# Designing a minibinder against a Limnothrix calcium-binding protein

The target is a calcium-binding protein from an unclassified Limnothrix, possibly just one domain of it.

Target sequence: MTLNINRTTVSTPKGDTLTGAGNATINGNEGNDLLLSRGVGRNTLRGGKGNDTLFGFANDQLFGDQGDDILYAGSSSRLTGGEGRDRFVVTNGSLPAGINTITDFTPDVDLIVFKGVVGRYSGLQISARGSGSVIRFDGLDVVTINNVAPARLGRENFVFE

Starting binder: DKEFEETIKKMKKYNGDKDEIVSQVIDVFEELYEEGKKTGNKLLKKETLNAAKFFYEDIVLKQ

Modelled complex:
């Protein structure tokens, strides 16, 4: 198999729905899926069961649901990992244009990933924001983490790759 | 625009006609990038480029 997708679907909204400013929902259902958002409107990606990879664009909502999921944030998006050990990719080659929100980070099992940028844990600034935290990197607020105070976040919760 | 075009060219060359799903995803990237160009949406162009690079590097080349 050229791609590891025999049990994985690639799900994208139709092009015409994006030009209509509609909000599409992409559902992977069962299986290990790759879900790609389109960058117009506010789309919802649901991984469903299985270990899914969700690639969001600006203003999207991403739900990993069940399984160990990887959620690639766009800009100004909301990410909910759901059950399992989830990875929240909050940078992907560059800083986001708008701060993202992780709604359900679980410090014992989930990871926050900085991908494609130069940095390390000691360069992060973690501050309180309401009952949660905001993560500042390279002079910009990158992500807010709902309901997880700074004291609950440490070196083990972050990956730079 | 040059980086995006190069990424697409590499994916098309590598995949050829082998995997229809890969071809469909490439078409989506082209559509999104062109929409970004037509509407002056720099964010859409940037996010589409990043997604295309991820897909090429982590899916097409590794699979």
């Amino acid at each position: 198999m050229t791609l590891n997708i025999n049990r994985t679907t690639v799900s994208t909204p139709k092009g015409d729905t994006l030009t209509g400013a509609g909000n599409a929902t992409i559902n992977g259902n069962e299986g290990n899926d790759l879900l790609l958002s389109r960058g117009v409107g506010r789309n919802t990606l649901r991984g469903g069961k299985g270990n899914d990879t969700l690639f969001g664009f600006a203003n999207d909502q991403l739900f990993g649901d069940q399984g160990d999921d990887i959620l690639y944030a766009g800009s100004s998006s909301r990410l909910t990992g759901g059950e399992g050990r989830d990875r929240f990719v909050v940078t992907n080659g560059s800083l986001p244009a708008g701060i993202n929100t992780i709604t359900d980070f679980t410090p014992d099992v989930d990871l926050i990933v900085f991908k494609g940028v130069v940095g390390r844990y000691s360069g992060l600034q973690i501050s309180a924001r309401g009952s949660g935290s905001v993560i500042r990197f390279d002079g910009l607020d990158v992500v807010t983490i709902n309901n997880v105070a700074p004291a609950r976040l440490g070196r083990e919760n972050f990956v730079f790759e | 625009d040059k980086e995006f075009e190069e990424t697409i060219k590499k994916m098309k060359k590598y995949n050829g006609d082998k995997d229809e799903i890969v071809s469909q995803v490439i078409d989506v990237f082209e559509e999104l990038y062109e929409e970004g160009k037509k509407t002056g949406n720099k964010l859409l162009k940037k996010e589409t480029l990043n997604a295309a690079k991820f897909f090429y590097e982590d899916i097409v080349l590794k699979q």

Every structure and binding effect described here is computed, and none has been measured.

## Contacts along helices 2 and 3

Q: What happens with F to I at position 29, in the binder's helix 2, where the ring rests against target L36?

A: Predicted binding is essentially unchanged, and the starting design remains the parent, the best design so far. I29 only grazes L36, so a full aromatic contact seems dispensable here.

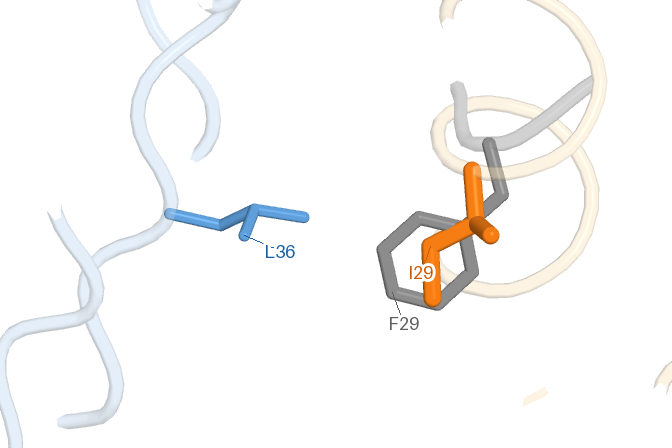
F to I at position 29 beside target L36, with the old side chain gray, the new one orange and target residues blue. Only one of the repeated predictions is pictured each time, with dashes for its possible hydrogen bonds; the text goes by what most predictions agree on, which may be fewer bonds.

Q: How about E to I at position 35 with D to E at position 58? E35, in helix 2, brushes target T19 and V40, while D58, in helix 3, forms a salt bridge with target K115.

A: The predicted effect is negative, and the variant has no reliable placement on the target. One change removes a charge and the other moves one outward, and either could be responsible.

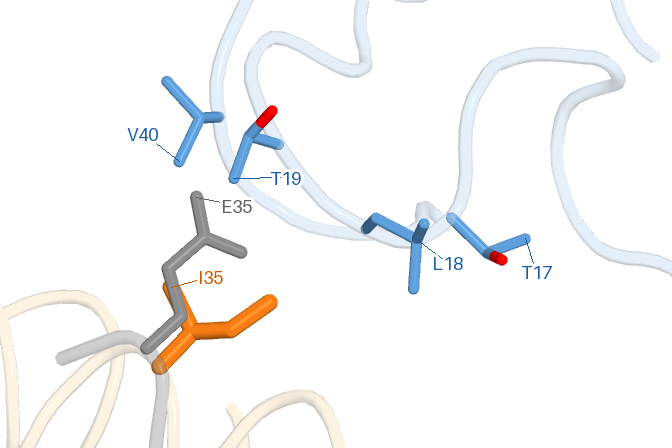
E to I at position 35, with target T17, L18, T19 and V40.

Q: What if we combine F to G at position 29 and F to M at position 54? The first ring meets target L36, and the second, in helix 3, lies against target F55 and Y72.

A: This variant is expected to be a much weaker binder, and how it would dock is uncertain. Glycine tends to destabilize helices, a plausible cause, though the methionine may also contribute.

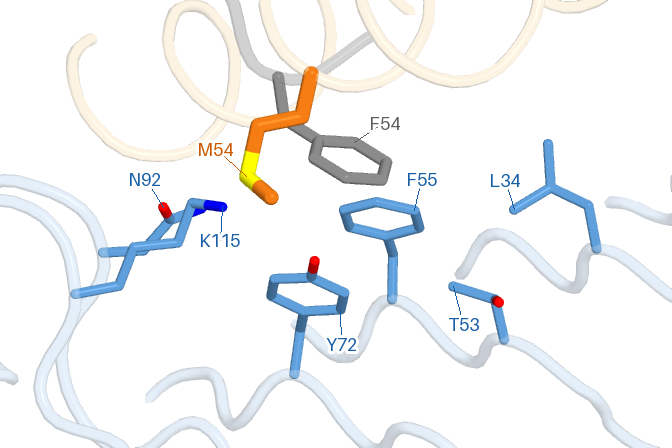
F to M at position 54, with target F55, Y72, N92 and K115.

Q: Binder E31 forms a salt bridge with target R38, and binder L44 sits against target G39 and F57. What comes of E to Q at position 31 plus L to I at position 44?

A: A weaker binder is expected, with no dependable model of the complex. Glutamine gives up the charge pairing and isoleucine branches closer to the backbone, but their effects cannot be separated.

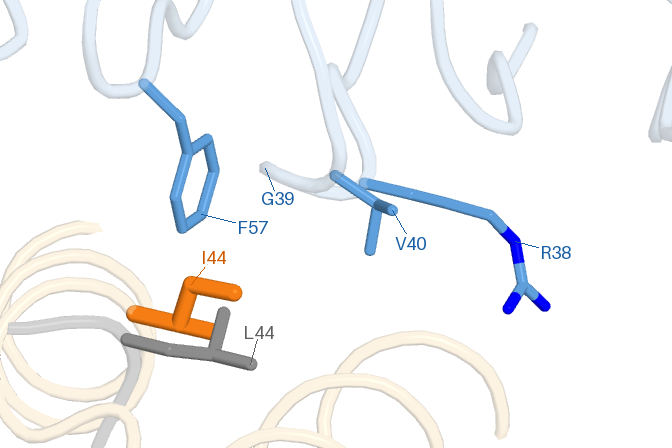
L to I at position 44, with target R38, G39, V40 and F57.

## Helix 2 and the loop before it

Q: Does D to N at position 19 matter, in a binder loop with no lasting target contact?

A: The predicted effect is neutral. N19 makes no consistent contact either, which probably explains the indifference. Binder E31 picks up a contact with target L18, to no evident benefit.

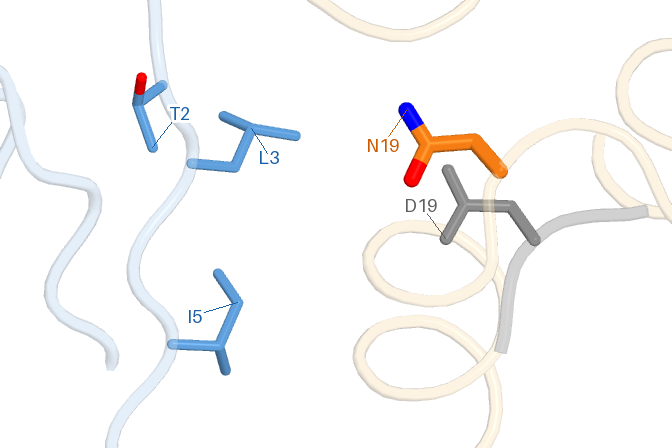
D to N at position 19, with target T2, L3 and I5.

Q: In helix 2, V25 touches target V10, and L32 leans on target R38 and F57. What follows from V to F at position 25 and L to A at position 32?

A: Predicted binding stays about level, so the parent is kept. F25 reaches target L34 and L36, and binder I59 also gains L34, while A32 only skims R38. A gain at one site may offset a loss at the other.

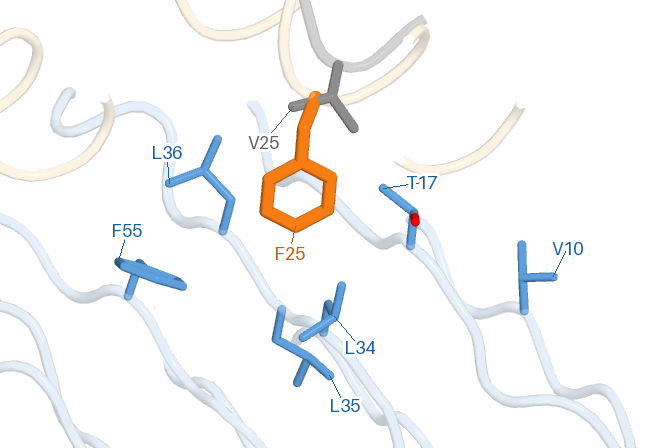
V to F at position 25, with target V10, L34, L36 and F55.

## Helix 3 and its neighbours in helix 2

Q: What about E to F at position 35, which lightly contacts target T19 and V40, with L to H at position 43, which meets target A97 from the start of helix 3?

A: The predicted effect is strongly negative, and the binder's position becomes uncertain. Polar histidine may suit the small, nonpolar A97 poorly, or the ring at 35 may be hard to accommodate.

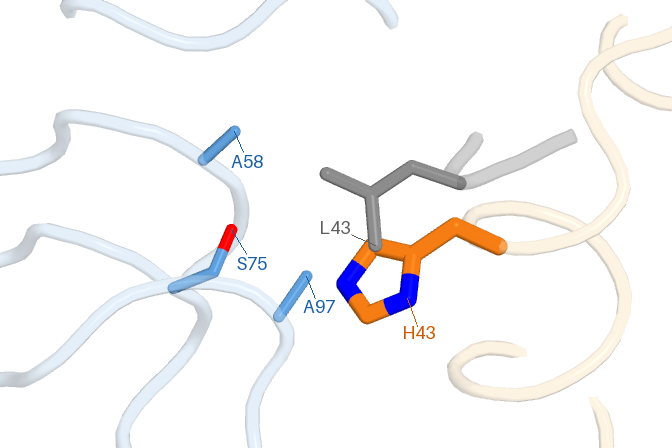
L to H at position 43, with target A58, S75 and A97.

Q: How does E to D at position 35 fare alongside F to Y at position 55? Binder E35 grazes target T19 and V40, and binder F55 nestles against target L34.

A: The pair is expected to make a weaker binder, with no trustworthy docking arrangement. Aspartate is less suited to helices than glutamate, and tyrosine brings a hydroxyl to a greasy contact. Either might be costly.

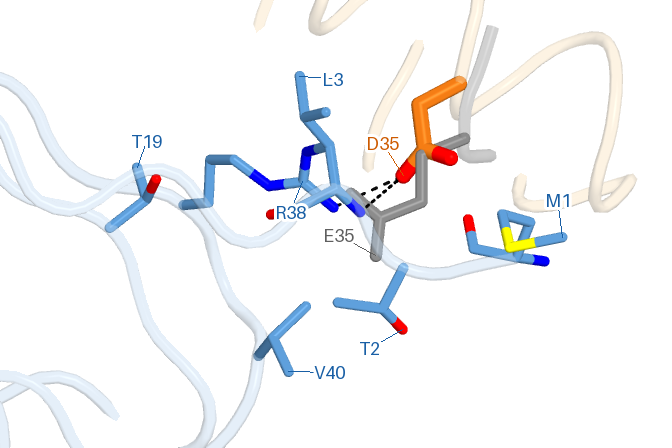
E to D at position 35, with target T19, R38 and V40.

Q: Next come L to I at position 32 and E to N at position 47. L32 contacts target R38 and F57. E47, in helix 3, lies against target F57 and A58 and hydrogen-bonds to the backbone of A58 and S75 and to the S75 side chain. What is the result?

A: The predicted effect is negative, and no clear binding mode emerges. Shorter, uncharged asparagine may fail to maintain those hydrogen bonds, though this pair alone cannot assign the blame.

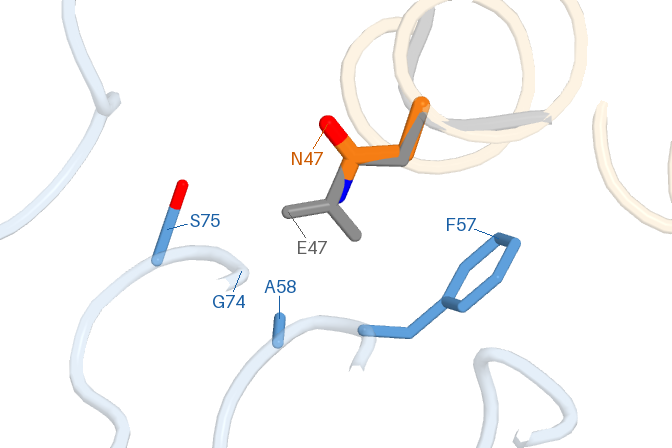
E to N at position 47, overlaid on the parent's pose, with target F57, A58, G74 and S75.

Q: What does D to E at position 58 do alone, at the salt bridge with target K115?

A: It is expected to give a weaker binder, again without a reliable placement. The charge is the same, so side-chain length probably matters. This change could also account for the earlier result when position 35 changed with it.

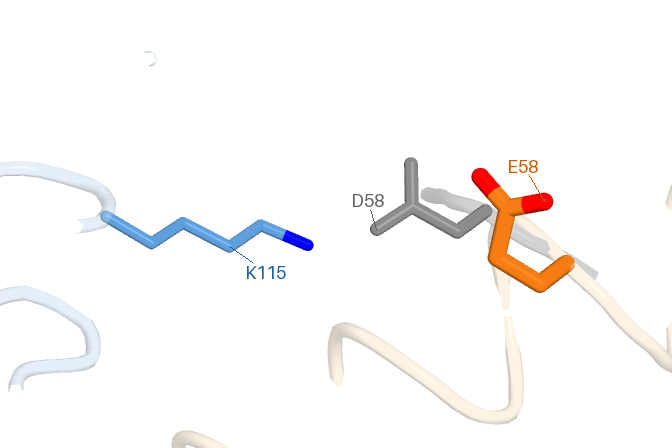
D to E at position 58, with target K115.

## Around target L36, R38 and F57

Q: And L to I at position 32 alone, where the leucine touches target R38 and F57?

A: The predicted effect is positive, and this variant becomes the parent. I32 keeps the R38 contact but not the one with F57, so the contacts do not explain the gain. The result does point to the asparagine at 47 as the problem in the earlier pair.

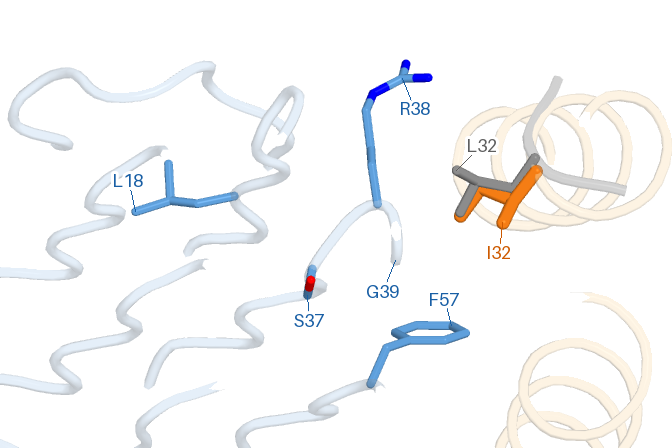
L to I at position 32, with target L18, R38, G39 and F57.

Q: With I32 in place, what does F to I at position 29 do to the contact with target L36?

A: The predicted effect is again negligible, and the change is not kept. I29 sits against L36 and the binder shifts. Binder K46 trades its hydrogen bond with target S94 for one to the L95 backbone, while binder F54 leaves target N92 and K115 and gains L34. Either hydrophobic residue seems adequate at 29.

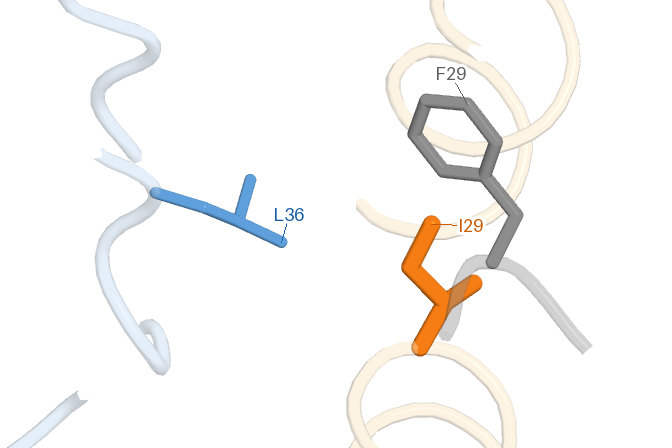
F to I at position 29, with target L36.

Q: Binder I32 rests on target R38, and binder E47 touches target F57 while hydrogen-bonding to A58 and S75. What happens with I to F at position 32 and E to I at position 47?

A: A far weaker binder is expected, and its docking is unresolved. Isoleucine's side chain cannot make hydrogen bonds, which fits the idea that 47 needs glutamate. Crowding by F32 is also possible.

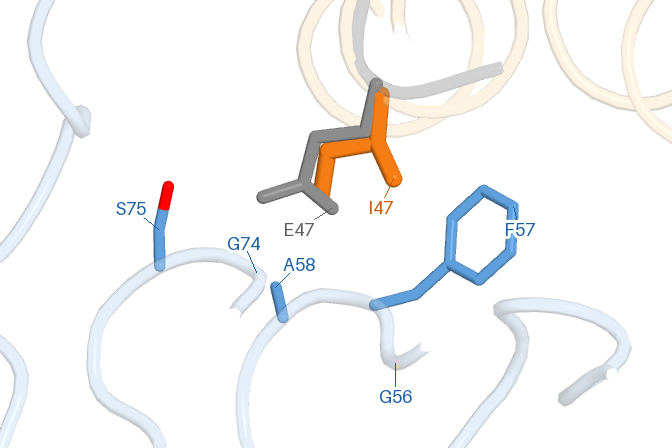
E to I at position 47, overlaid on the parent's pose, with target F57, A58, G74 and S75.

## Around target F55 and Y72

Q: What is the effect of V to L at position 28 with F to S at position 54? V28, in helix 2, contacts target T19 and L36, while F54 now spreads across target Y72, N92, G93, K115 and G116.

A: The predicted effect is strongly positive, and both changes pass into the new parent. L28 reaches target T12, L36 and R38. S54 still touches Y72 and K115 and hydrogen-bonds to N92.

The binder also shifts: its V22 meets target L3, its N50 meets target G93, and its F55 meets the target's own F55, while its K46 loses the bond to target S94. A smaller residue at 54 may let helix 3 settle as leucine fills space beside helix 2, but neither change is tested alone.

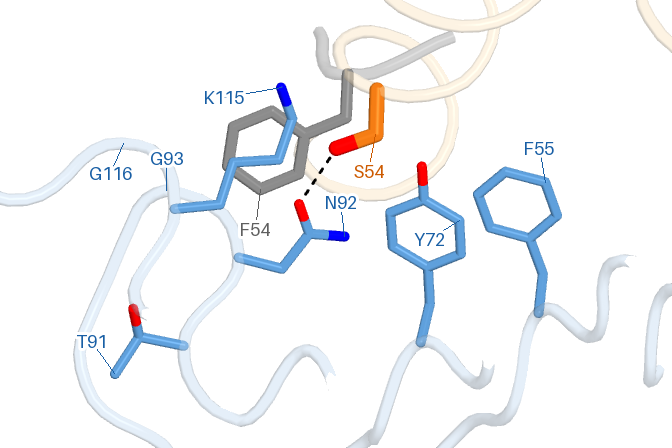
F to S at position 54, with target F55, Y72, N92, G93 and K115.

Q: In the middle of helix 3, A51 faces target F55. What does A to W at position 51 bring?

A: This variant is expected to be a much weaker binder. W51 touches target F55, G56, F57, Y72, A73 and N92 and hydrogen-bonds to the G56 backbone. However, binder V22, L28 and E47 lose their contacts with target L3, R38 and G74, respectively. The big ring probably wedges the partners apart, so local contacts come at the expense of the overall fit.

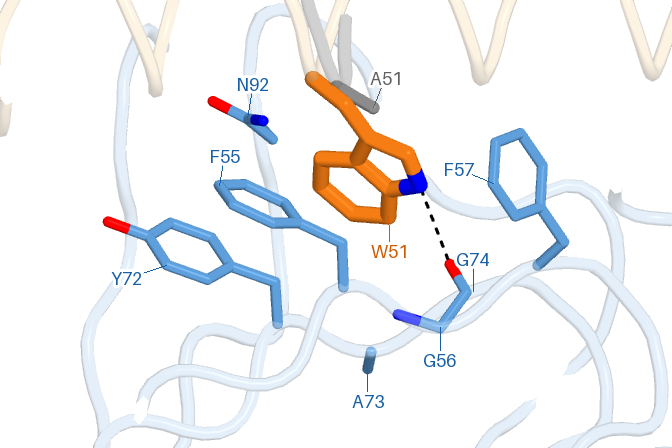
A to W at position 51, with target F55, G56, F57, Y72 and N92.

Q: Binder I21 skims target I5, T8 and V10, and binder I59, late in helix 3, lies against target F55. How do I to V at position 21 and I to Q at position 59 fare?

A: Their predicted effect is negative. V21 finds target L3, but Q59 leaves F55 and only brushes target M1 and T53. Losing that hydrophobic contact is a likely cause, although the valine may play a part.

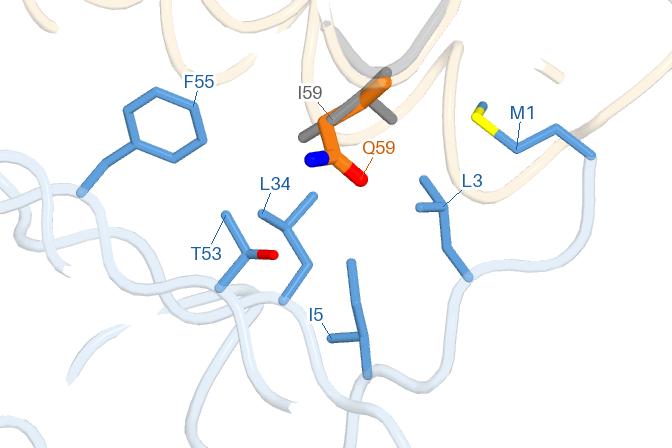
I to Q at position 59, with target M1, L34, T53 and F55.

Q: What about S to D at position 54 with F to Y at position 55? Binder S54 touches target Y72 and K115 and hydrogen-bonds to N92, while binder F55 contacts target L34 and F55.

A: The predicted effect is sharply negative, leaving the complex poorly defined. Aspartate may be costly to bury, and tyrosine adds polarity to a hydrophobic patch. Both variants containing Y55 fare poorly, though neither isolates it.

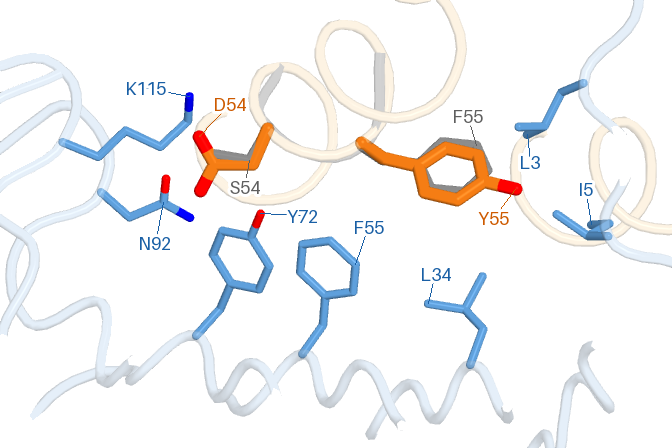
S to D at position 54 and F to Y at position 55, overlaid on the parent's pose, with target L34, F55, Y72, N92 and K115.

## The target's hydrophobic patches and charged side chains

Q: Binder V25 now only grazes target V10 and L34, and binder E31 retains its salt bridge with target R38. What follows from V to L at position 25 and E to L at position 31?

A: A stronger binder is expected, and this variant becomes the parent. L25 fits against target I5, L34 and L36, whereas L31 just brushes target L18. Binder A51 gains target F57 and binder I59 gains target L34, while binder V22 loses L3 and binder L28 loses T12 and R38.

Better hydrophobic packing at 25 may be the reason, though the changes come together. The salt bridge at 31 appears dispensable in this setting.

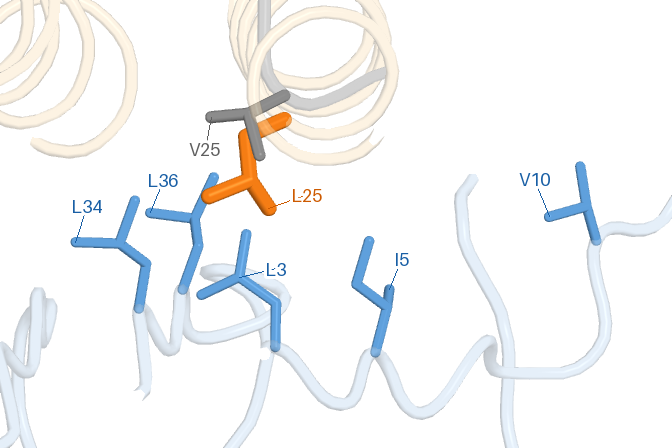
V to L at position 25, with target I5, V10, L34 and L36.

Q: Binder L43 meets target A97. Binder D58 hydrogen-bonds to target Y72 and pairs with K115, close to the like-charged target E161. What happens with L to I at position 43 and D to I at position 58?

A: The predicted effect is strongly negative, and no credible docking emerges. Isoleucine at 58 would remove any repulsion from E161 but also forfeits both polar interactions, probably the greater loss. The change at 43 may add to it.

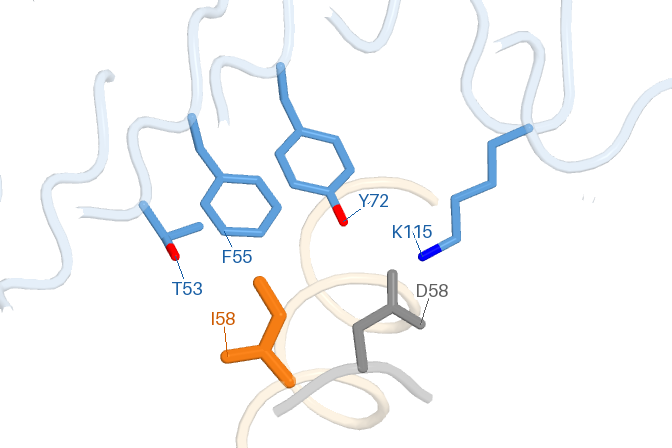
D to I at position 58, with target T53, F55, Y72 and K115.

## What this target wants from a binder

The best design carries V to L at position 25, V to L at position 28, E to L at position 31, L to I at position 32 and F to S at position 54. It is expected to be a much stronger binder than the starting design, and its interface is modelled with confidence.

Final binder: DKEFEETIKKMKKYNGDKDEIVSQLIDLFELIYEEGKKTGNKLLKKETLNAAKSFYEDIVLKQ

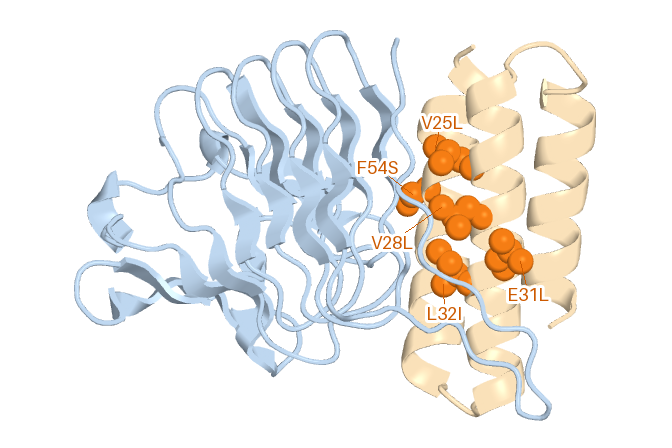
The final complex, with the target pale blue, the binder pale orange and side chains that differ from the start as orange spheres.

On helix 2, the predictions favor medium-sized hydrophobic residues: leucine at 25 against target I5, L34 and L36, and isoleucine at 32, which in the final model touches target L36, R38 and F57. Leucines at 28 and 31 arrive with other changes, so their own value is uncertain. Position 29 accepts phenylalanine or isoleucine.

On helix 3, they favor keeping E47 for its hydrogen bonds to target A58 and S75, and D58 for target Y72 and K115. Binder N50 hydrogen-bonds to target N92 and S94, and binder E57 also pairs with K115, though neither is varied. Small residues fit at 51 and 54, with serine at 54 bonding to target N92. Nonpolar L43 and L44 cover target A97 and G39, while binder F55 and I59 cover the patch around target F55 and L34.

The predictions argue most directly against tryptophan at 51 and glutamate at 58. Paired changes also suggest avoiding replacements for E47 or E35, glycine at 29, aspartate at 54, and added polarity at 43, 55 or 59.